Q: A tryptophan on a target helix sits in this site, among other aromatic residues and stretches of loop. The target is cytochrome c oxidase subunit 6B-like protein new16, from Sordariaceae, and the binder is a nanobody.

Target sequence: MVLGLFEQSEADKRAAEVRAGTVAPTRSERQKCWMARDGYFACLDRNNIIDALKDEKAAAKACKAESAEFEKDCAAQWVTYFKKWRVQDIQKKARLKELEAQGAVRMDVNTDFKARE

Starting nanobody: EVQLVESGGGVVQPGRSLRLSCAASGFRIFLYGMHWVRQAPGKGLEWIGNIAPDEIANYNPSLKSLVTISRDDSTNTLYLQMNSLRAEDTAIYYCARADDGGDTSIGSLKYWGKGTLVTVSS

Computed backbone of the complex, before any changes:
Amino acid sequence: MVLGLFEQSEADKRAAEVRAGTVAPTRSERQKCWMARDGYFACLDRNNIIDALKDEKAAAKACKAESAEFEKDCAAQWVTYFKKWRVQDIQKKARLKELEAQGAVRMDVNTDFKARE
Amino acid sequence: EVQLVESGGGVVQPGRSLRLSCAASGFRIFLYGMHWVRQAPGKGLEWIGNIAPDEIANYNPSLKSLVTISRDDSTNTLYLQMNSLRAEDTAIYYCARADDGGDTSIGSLKYWGKGTLVTVSS
């Protein structure tokens, strides 16, 4: 079997398991993912890209290196999750800004769910 | 395939604390946003909070001082710690998984457990 002729480092095997989501990442691995995520989001901000999932080609062209690090260091499910989370976060912040312009009290809300009365 | 099983409910006196568990199978809990939702008798669903893949927890502002959400990735279990329980906390408590994007709405929570009943009675 030809594959037995290549030595794959334990680090490469571990990284593949983390990306596949089959093992729980360590604290250090999570920090790498979060830093890569934040770097990618900062790049999207600089390029005025709101929804990277709808504008995939534009995001990939503008932020190729950052996207590659994000996808390398994070589970694939996390990449999708945080891209969607960012869109929601931007929309919530825009709604809060609009309410502040109308004189409403600022609220720290992370969800669309109604609060208990 | 995907299953969520809540446990730890029961009858508890007002002022006491209770920890609920949600055992997940068919997926790894650390990959998704995980939520707690409750339904008091005759009432609608009330979102309690969530914990994101990066372990940041968010809470319903009206419950924030009374609850803590955590998870144990090695045992694939979600937890809800509730303190200073009152009669109005009597409800069926559900854990749920967001399919994508995490924490948008109750309607986006695709997988639900059967619930565990908490009765707060003096």

How do the two meet?

A: That tryptophan is target W78, and binder F30 and P53 both rest against it. Binder E55 and D73 form salt bridges with target R30, while binder W47 and I106 touch target F113. Every structure and binding outcome here is a computer prediction, with nothing measured. Numbering runs sequentially along each chain, without an antibody scheme. Each mutant is built on, and compared with, the best nanobody so far, called the template.

Q: Binder G101, T104 and S105 in CDR3 only graze the target, around Q88 and F113. What does G101E+T104R+S105V do?

A: It comes out far behind in the prediction, with no reliable pose. The larger side chains may not fit, but their effects cannot be separated.

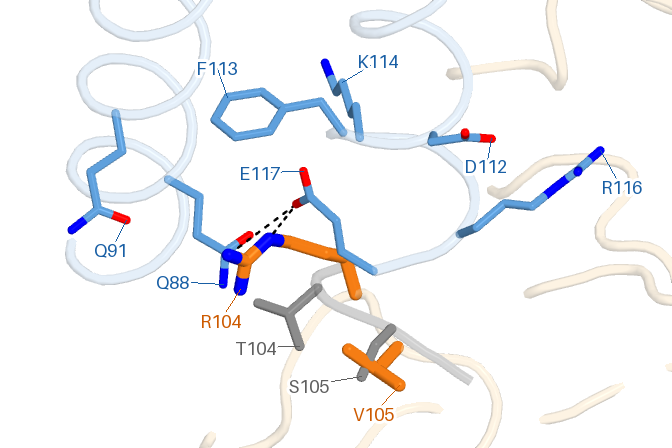
T104R and S105V near target Q88, D112 and F113, with old side chains gray, new ones orange and target residues blue. Dashes in these pictures mark polar contacts in a single prediction; the text goes by what most predictions agree on, which may be fewer bonds.

Q: What about E55Y in CDR2, replacing the glutamate paired with target R30?

A: Predicted affinity is lower, and the binder's placement becomes uncertain. Tyrosine lacks the negative charge, so losing the salt bridge is the likely cost.

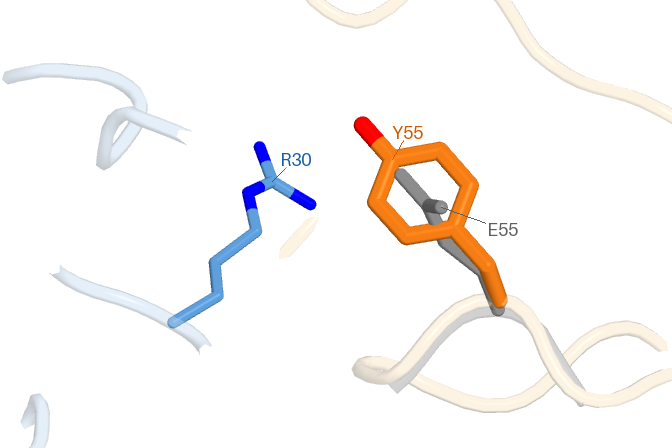
E55Y overlaid on the template's pose, beside target R30.

Q: Binder G102 in CDR3 just brushes target Y81. How does G102L fare?

A: It comes out far ahead in the prediction and becomes the template. The leucine lies against target Y81, K84, W85 and Q88, probably burying a largely nonpolar helix surface that glycine leaves uncovered. The binder also shifts: its F30 reaches target G21, and its D54 trades target W34 and a salt bridge with R37 for Y81.

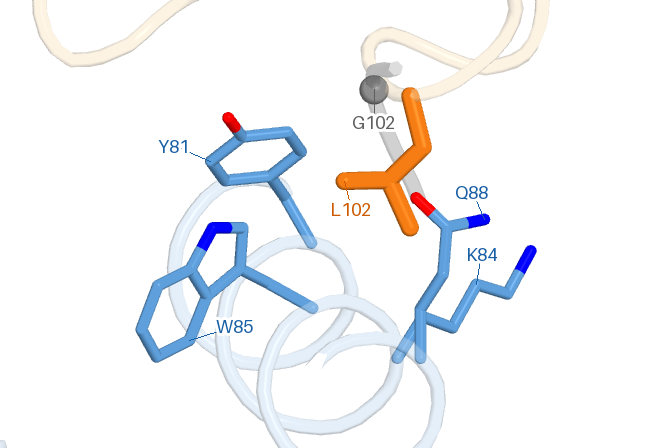
G102L with target Y81, K84, W85 and Q88.

Q: In CDR2, P53 now touches target Y81, and A57 has no lasting contact. What happens with P53L+A57T+L102G, which also changes that leucine on the helix?

A: Predicted affinity is much lower. Binder L53 touches target W78 and Y81, but G102 hardly reaches the helix. In the altered pose, binder F30 loses its packing against target W78, and binder E55 its salt bridge. Removing the leucine probably explains much of this, given its effect alone.

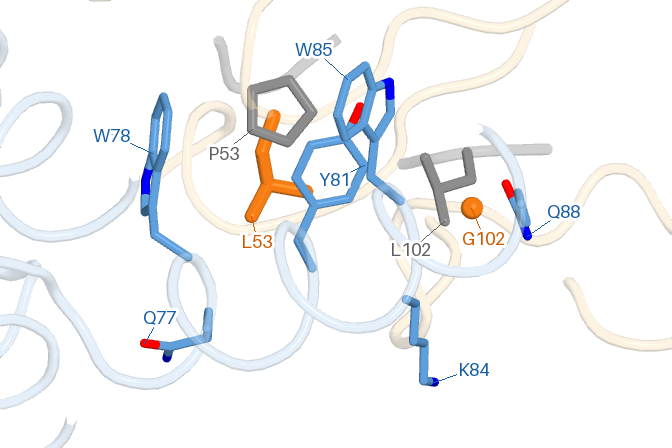
L102G and P53L with target W78, Y81, K84 and W85.

Q: Binder F30 in CDR1 nestles among target G21, V23, A24, P25 and W78, with a backbone hydrogen bond to W78. Binder I56 in CDR2 has no regular partner. How about F30I+I56R?

A: That mutant falls far behind in the prediction. Binder I30 keeps target P25, W78 and the hydrogen bond and adds target R30, but gives up the other loop residues. Binder R56 only skims target W85. Isoleucine may cover the loop less well than a flat ring, though the arginine could contribute.

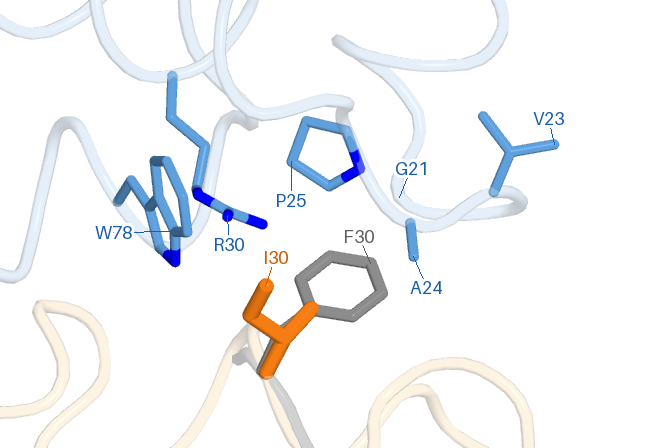
F30I with target G21, V23, A24, P25, R30 and W78.

Q: And F30H alone, at that same spot between the target's loop and W78?

A: Predicted affinity is lower. Histidine retains the contacts with target A24, P25 and W78 and hydrogen-bonds to the V23 backbone. However, packing against target G21 and V23 disappears, and the shifted binder loses the bond from its R28 to target T22. The new polar bond apparently does not repay those losses.

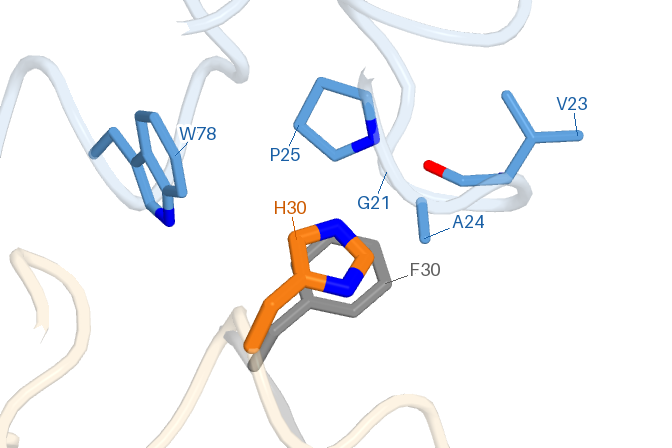
F30H with target G21, V23, A24, P25 and W78.

Q: Neither Y59 in CDR2 nor G107 in CDR3 consistently touches the target. What comes of Y59N+G107S?

A: This pair comes out ahead in the prediction and is carried forward. Neither new residue makes steady contact, although the pose moves and binder E55 gains target W34. The contacts do not explain the gain or show which mutation matters.

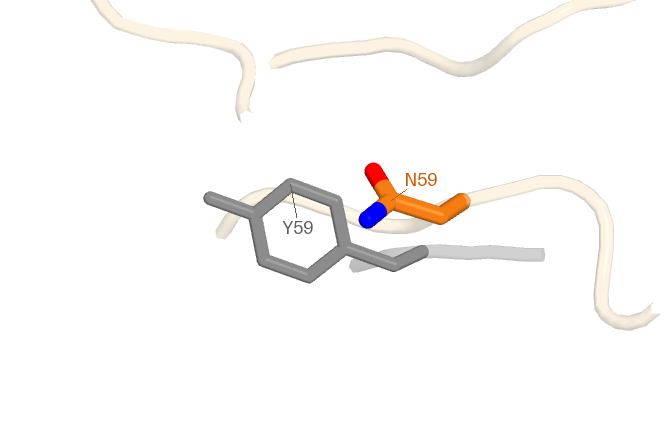
Y59N, with no target residue close enough to draw.

Q: Binder R28 in CDR1 hydrogen-bonds to the backbone of target T22, on the loop that binder F30 covers. What does R28P+F30L give?

A: Much lower predicted affinity, and no dependable pose. Proline cannot donate that hydrogen bond and restricts the backbone, while leucine lacks the aromatic ring. Either could weaken the hold on this loop.

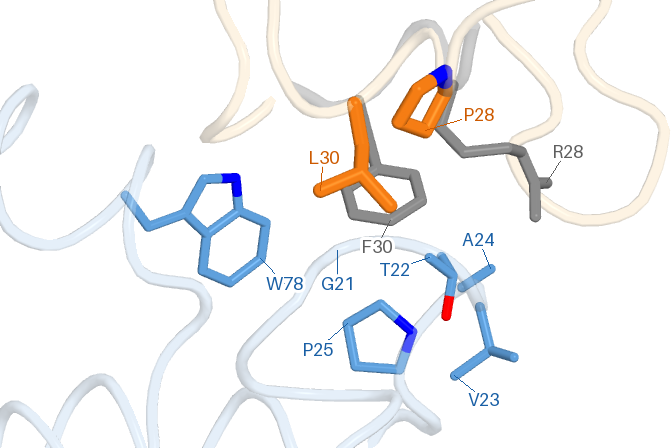
F30L and R28P overlaid on the template's pose, near target T22, P25 and W78.

Q: D103 in CDR3 has no stable target contact. What about D103S?

A: The prediction is essentially level, so the template stays. Serine finds no steady partner either. The salt bridge from binder D100 to target K84 disappears, which suggests that it contributes little.

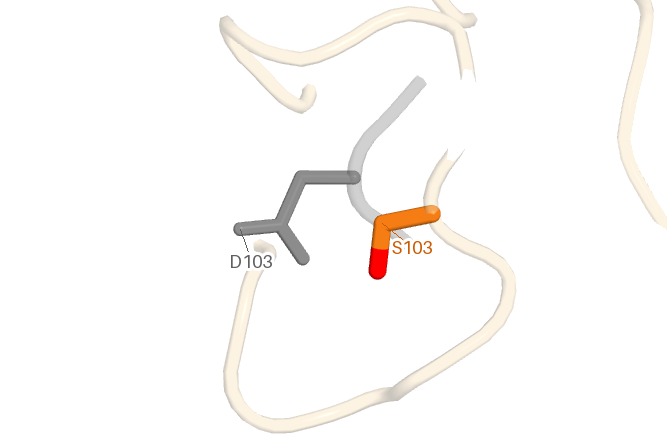
D103S, with no target residue within drawing range.

Q: R28I+D54F+L102D changes the binder residues touching target T22, the Y81 and F82 pair, and the helix face around W85, respectively. Where does it land?

A: Far behind in the prediction, without a trustworthy pose. Aspartate seems ill suited to the surface that leucine covers, but the other mutations may hurt too.

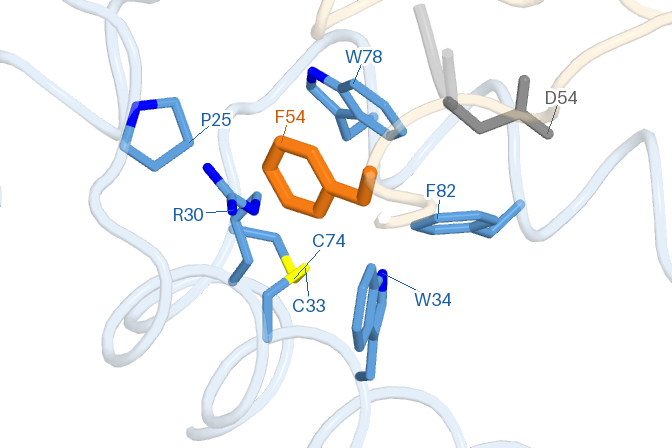
D54F with target R30, W34, W78 and F82.

Q: Binder L31 in CDR1 lies against target G21 and Q77, and binder R28 bonds to target T22. How does R28Q+L31Y compare?

A: Its predicted affinity is much lower, and no clear pose emerges. Glutamine might miss the backbone bond, or tyrosine might crowd the loop.

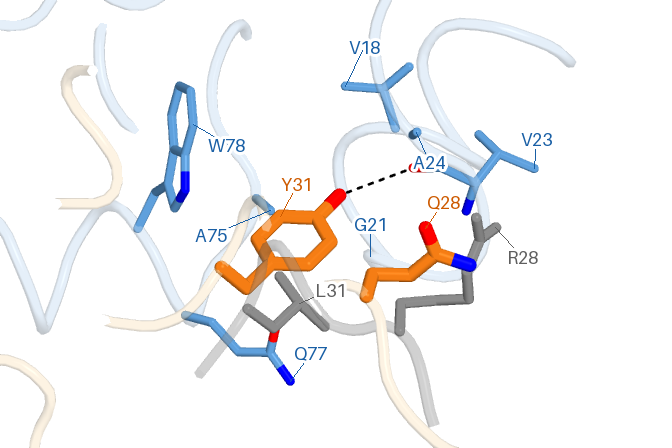
L31Y and R28Q with target G21, V23, Q77 and W78.

Q: What about D54V+L102N, where the aspartate touches target Y81 and F82, and the leucine spans target Y81, K84, W85 and Q88?

A: The prediction puts it far behind. Binder V54 touches target W78 and F82, while binder N102 keeps the helix contacts except K84. The binder shifts, and its F30 and E55 stop packing against target W78 and W34, respectively. Polar asparagine is plausibly a poor substitute for leucine, though valine may share the blame.

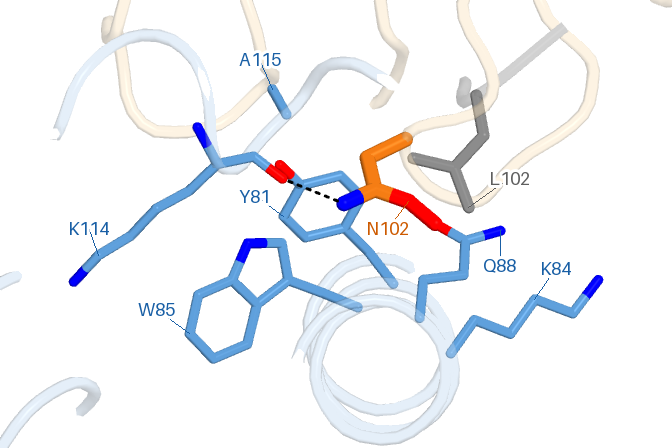
L102N with target Y81, K84, W85 and Q88.

Q: Binder A52 in CDR2 grazes target Y81, which binder P53 and L102 both rest on. What does A52S+P53L+L102E do?

A: Predicted affinity drops sharply, leaving the pose unresolved. Burying glutamate against aromatic rings could be costly, but this mutant does not isolate that effect.

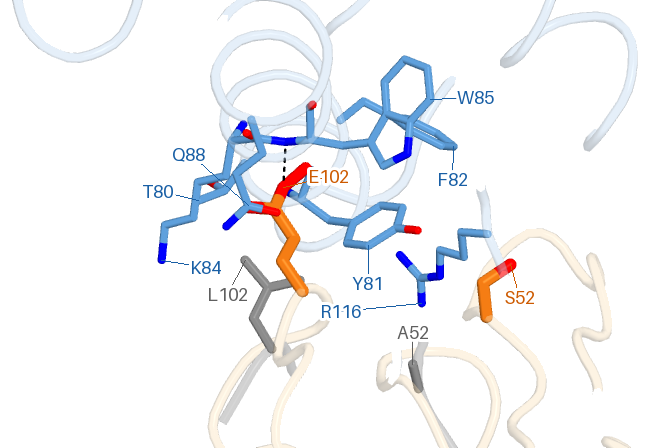
L102E and A52S with target Y81, K84, W85 and Q88.

Q: And F30L+L102W, changing the binder's contacts with target W78 and W85 while keeping both hydrophobic?

A: It finishes far behind in the prediction, with no convincing placement. Hydrophobicity alone seems insufficient: leucine may underfill the first spot, or tryptophan overfill the second.

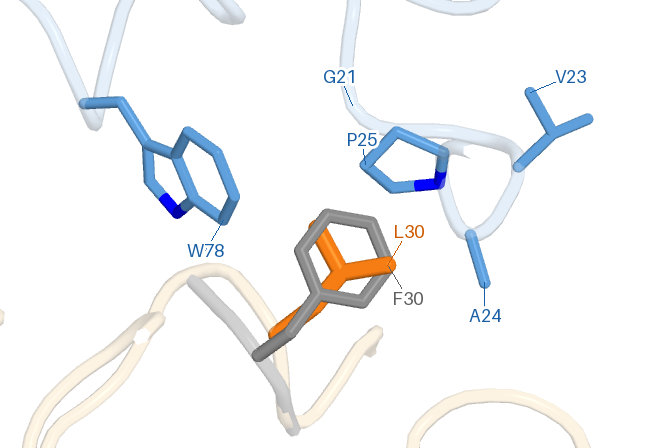
F30L overlaid on the template's pose, with target G21, V23, A24, P25 and W78.

Q: Binder D54 touches target Y81 and F82, while A98 and D103 in CDR3 lack steady contacts. How does D54E+A98D+D103S fare?

A: Predicted affinity is higher, making this the template. Binder E54 keeps both contacts, adds target W34 and hydrogen-bonds to Y81. As the pose adjusts, binder H35 meets target F113, and binder W47 gains packing and a backbone hydrogen bond with target A115. Binder E55 leaves target W34, and binder D100 loses its salt bridge. Glutamate's extra reach is a plausible cause, and D103S alone is neutral, but A98D could also matter.

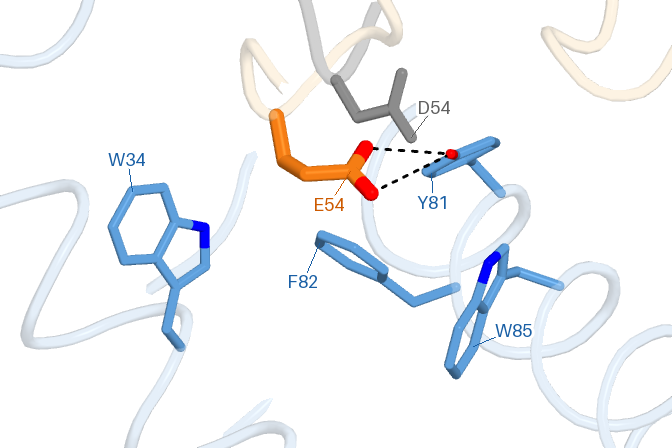
D54E with target W34, Y81, F82 and W85.

Q: T104 in CDR3 touches target D112 and pairs backbone to backbone with target K114. What about T104S?

A: Predicted affinity is about the same, and the template is kept. Serine preserves the backbone bond but loses target D112, and the backbone bond from binder L102 to target Q88 also goes. Threonine's methyl group appears dispensable.

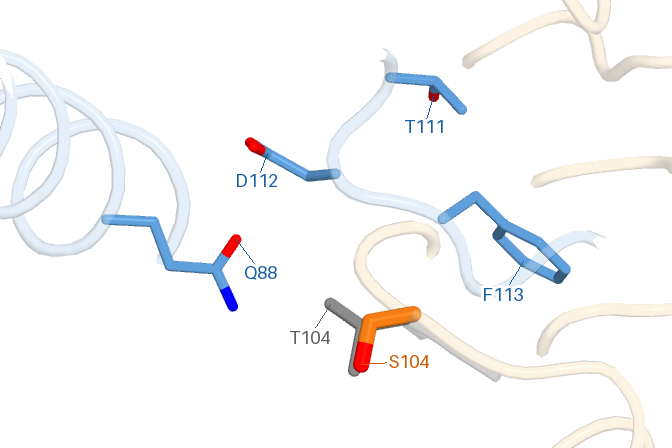
T104S with target Q88, T111, D112 and F113.

Q: Which design is best overall?

A: The one carrying D54E+Y59N+A98D+G102L+D103S+G107S. It comes out far ahead of the start in the prediction, with a confidently modelled interface.

Its sequence: EVQLVESGGGVVQPGRSLRLSCAASGFRIFLYGMHWVRQAPGKGLEWIGNIAPEEIANNNPSLKSLVTISRDDSTNTLYLQMNSLRAEDTAIYYCARDDDGLSTSISSLKYWGKGTLVTVSS

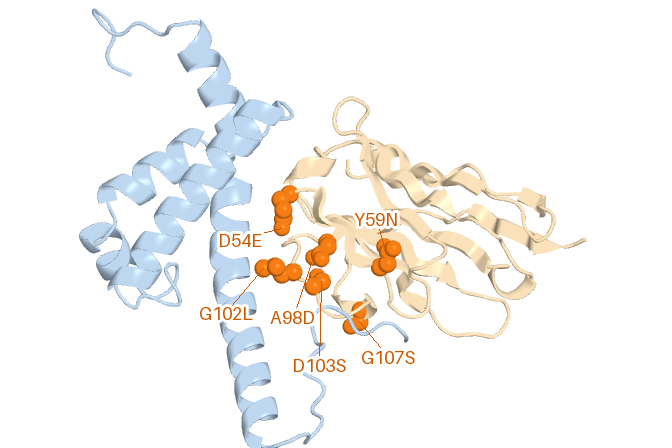
The whole final complex, with the target pale blue, the binder pale orange and side chains that differ from the start as orange spheres.

Q: What does this target want from a binder?

A: The predictions most clearly favor leucine at binder position 102, covering the target helix around Y81 and W85, and phenylalanine at 30, between target W78 and the loop from G21 to P25. They also favor a negative charge at binder 55, facing target R30. Single mutations support each of these.

Less certain, because they change only in combination, are binder E54 reaching target W34 and Y81, binder R28 bonding to target T22, and the nonpolar contacts of binder L31 and P53. The best design also holds the target's tail, through packing around F113 and backbone bonds from binder L45, W47 and T104. Serine is tolerated at binder 103 and 104.

The predictions argue against glycine at binder 102, histidine at 30 and tyrosine at 55. Mutants with acidic, polar or very bulky residues at 102, or aliphatic ones at 30, also fall far behind, although each carries other mutations.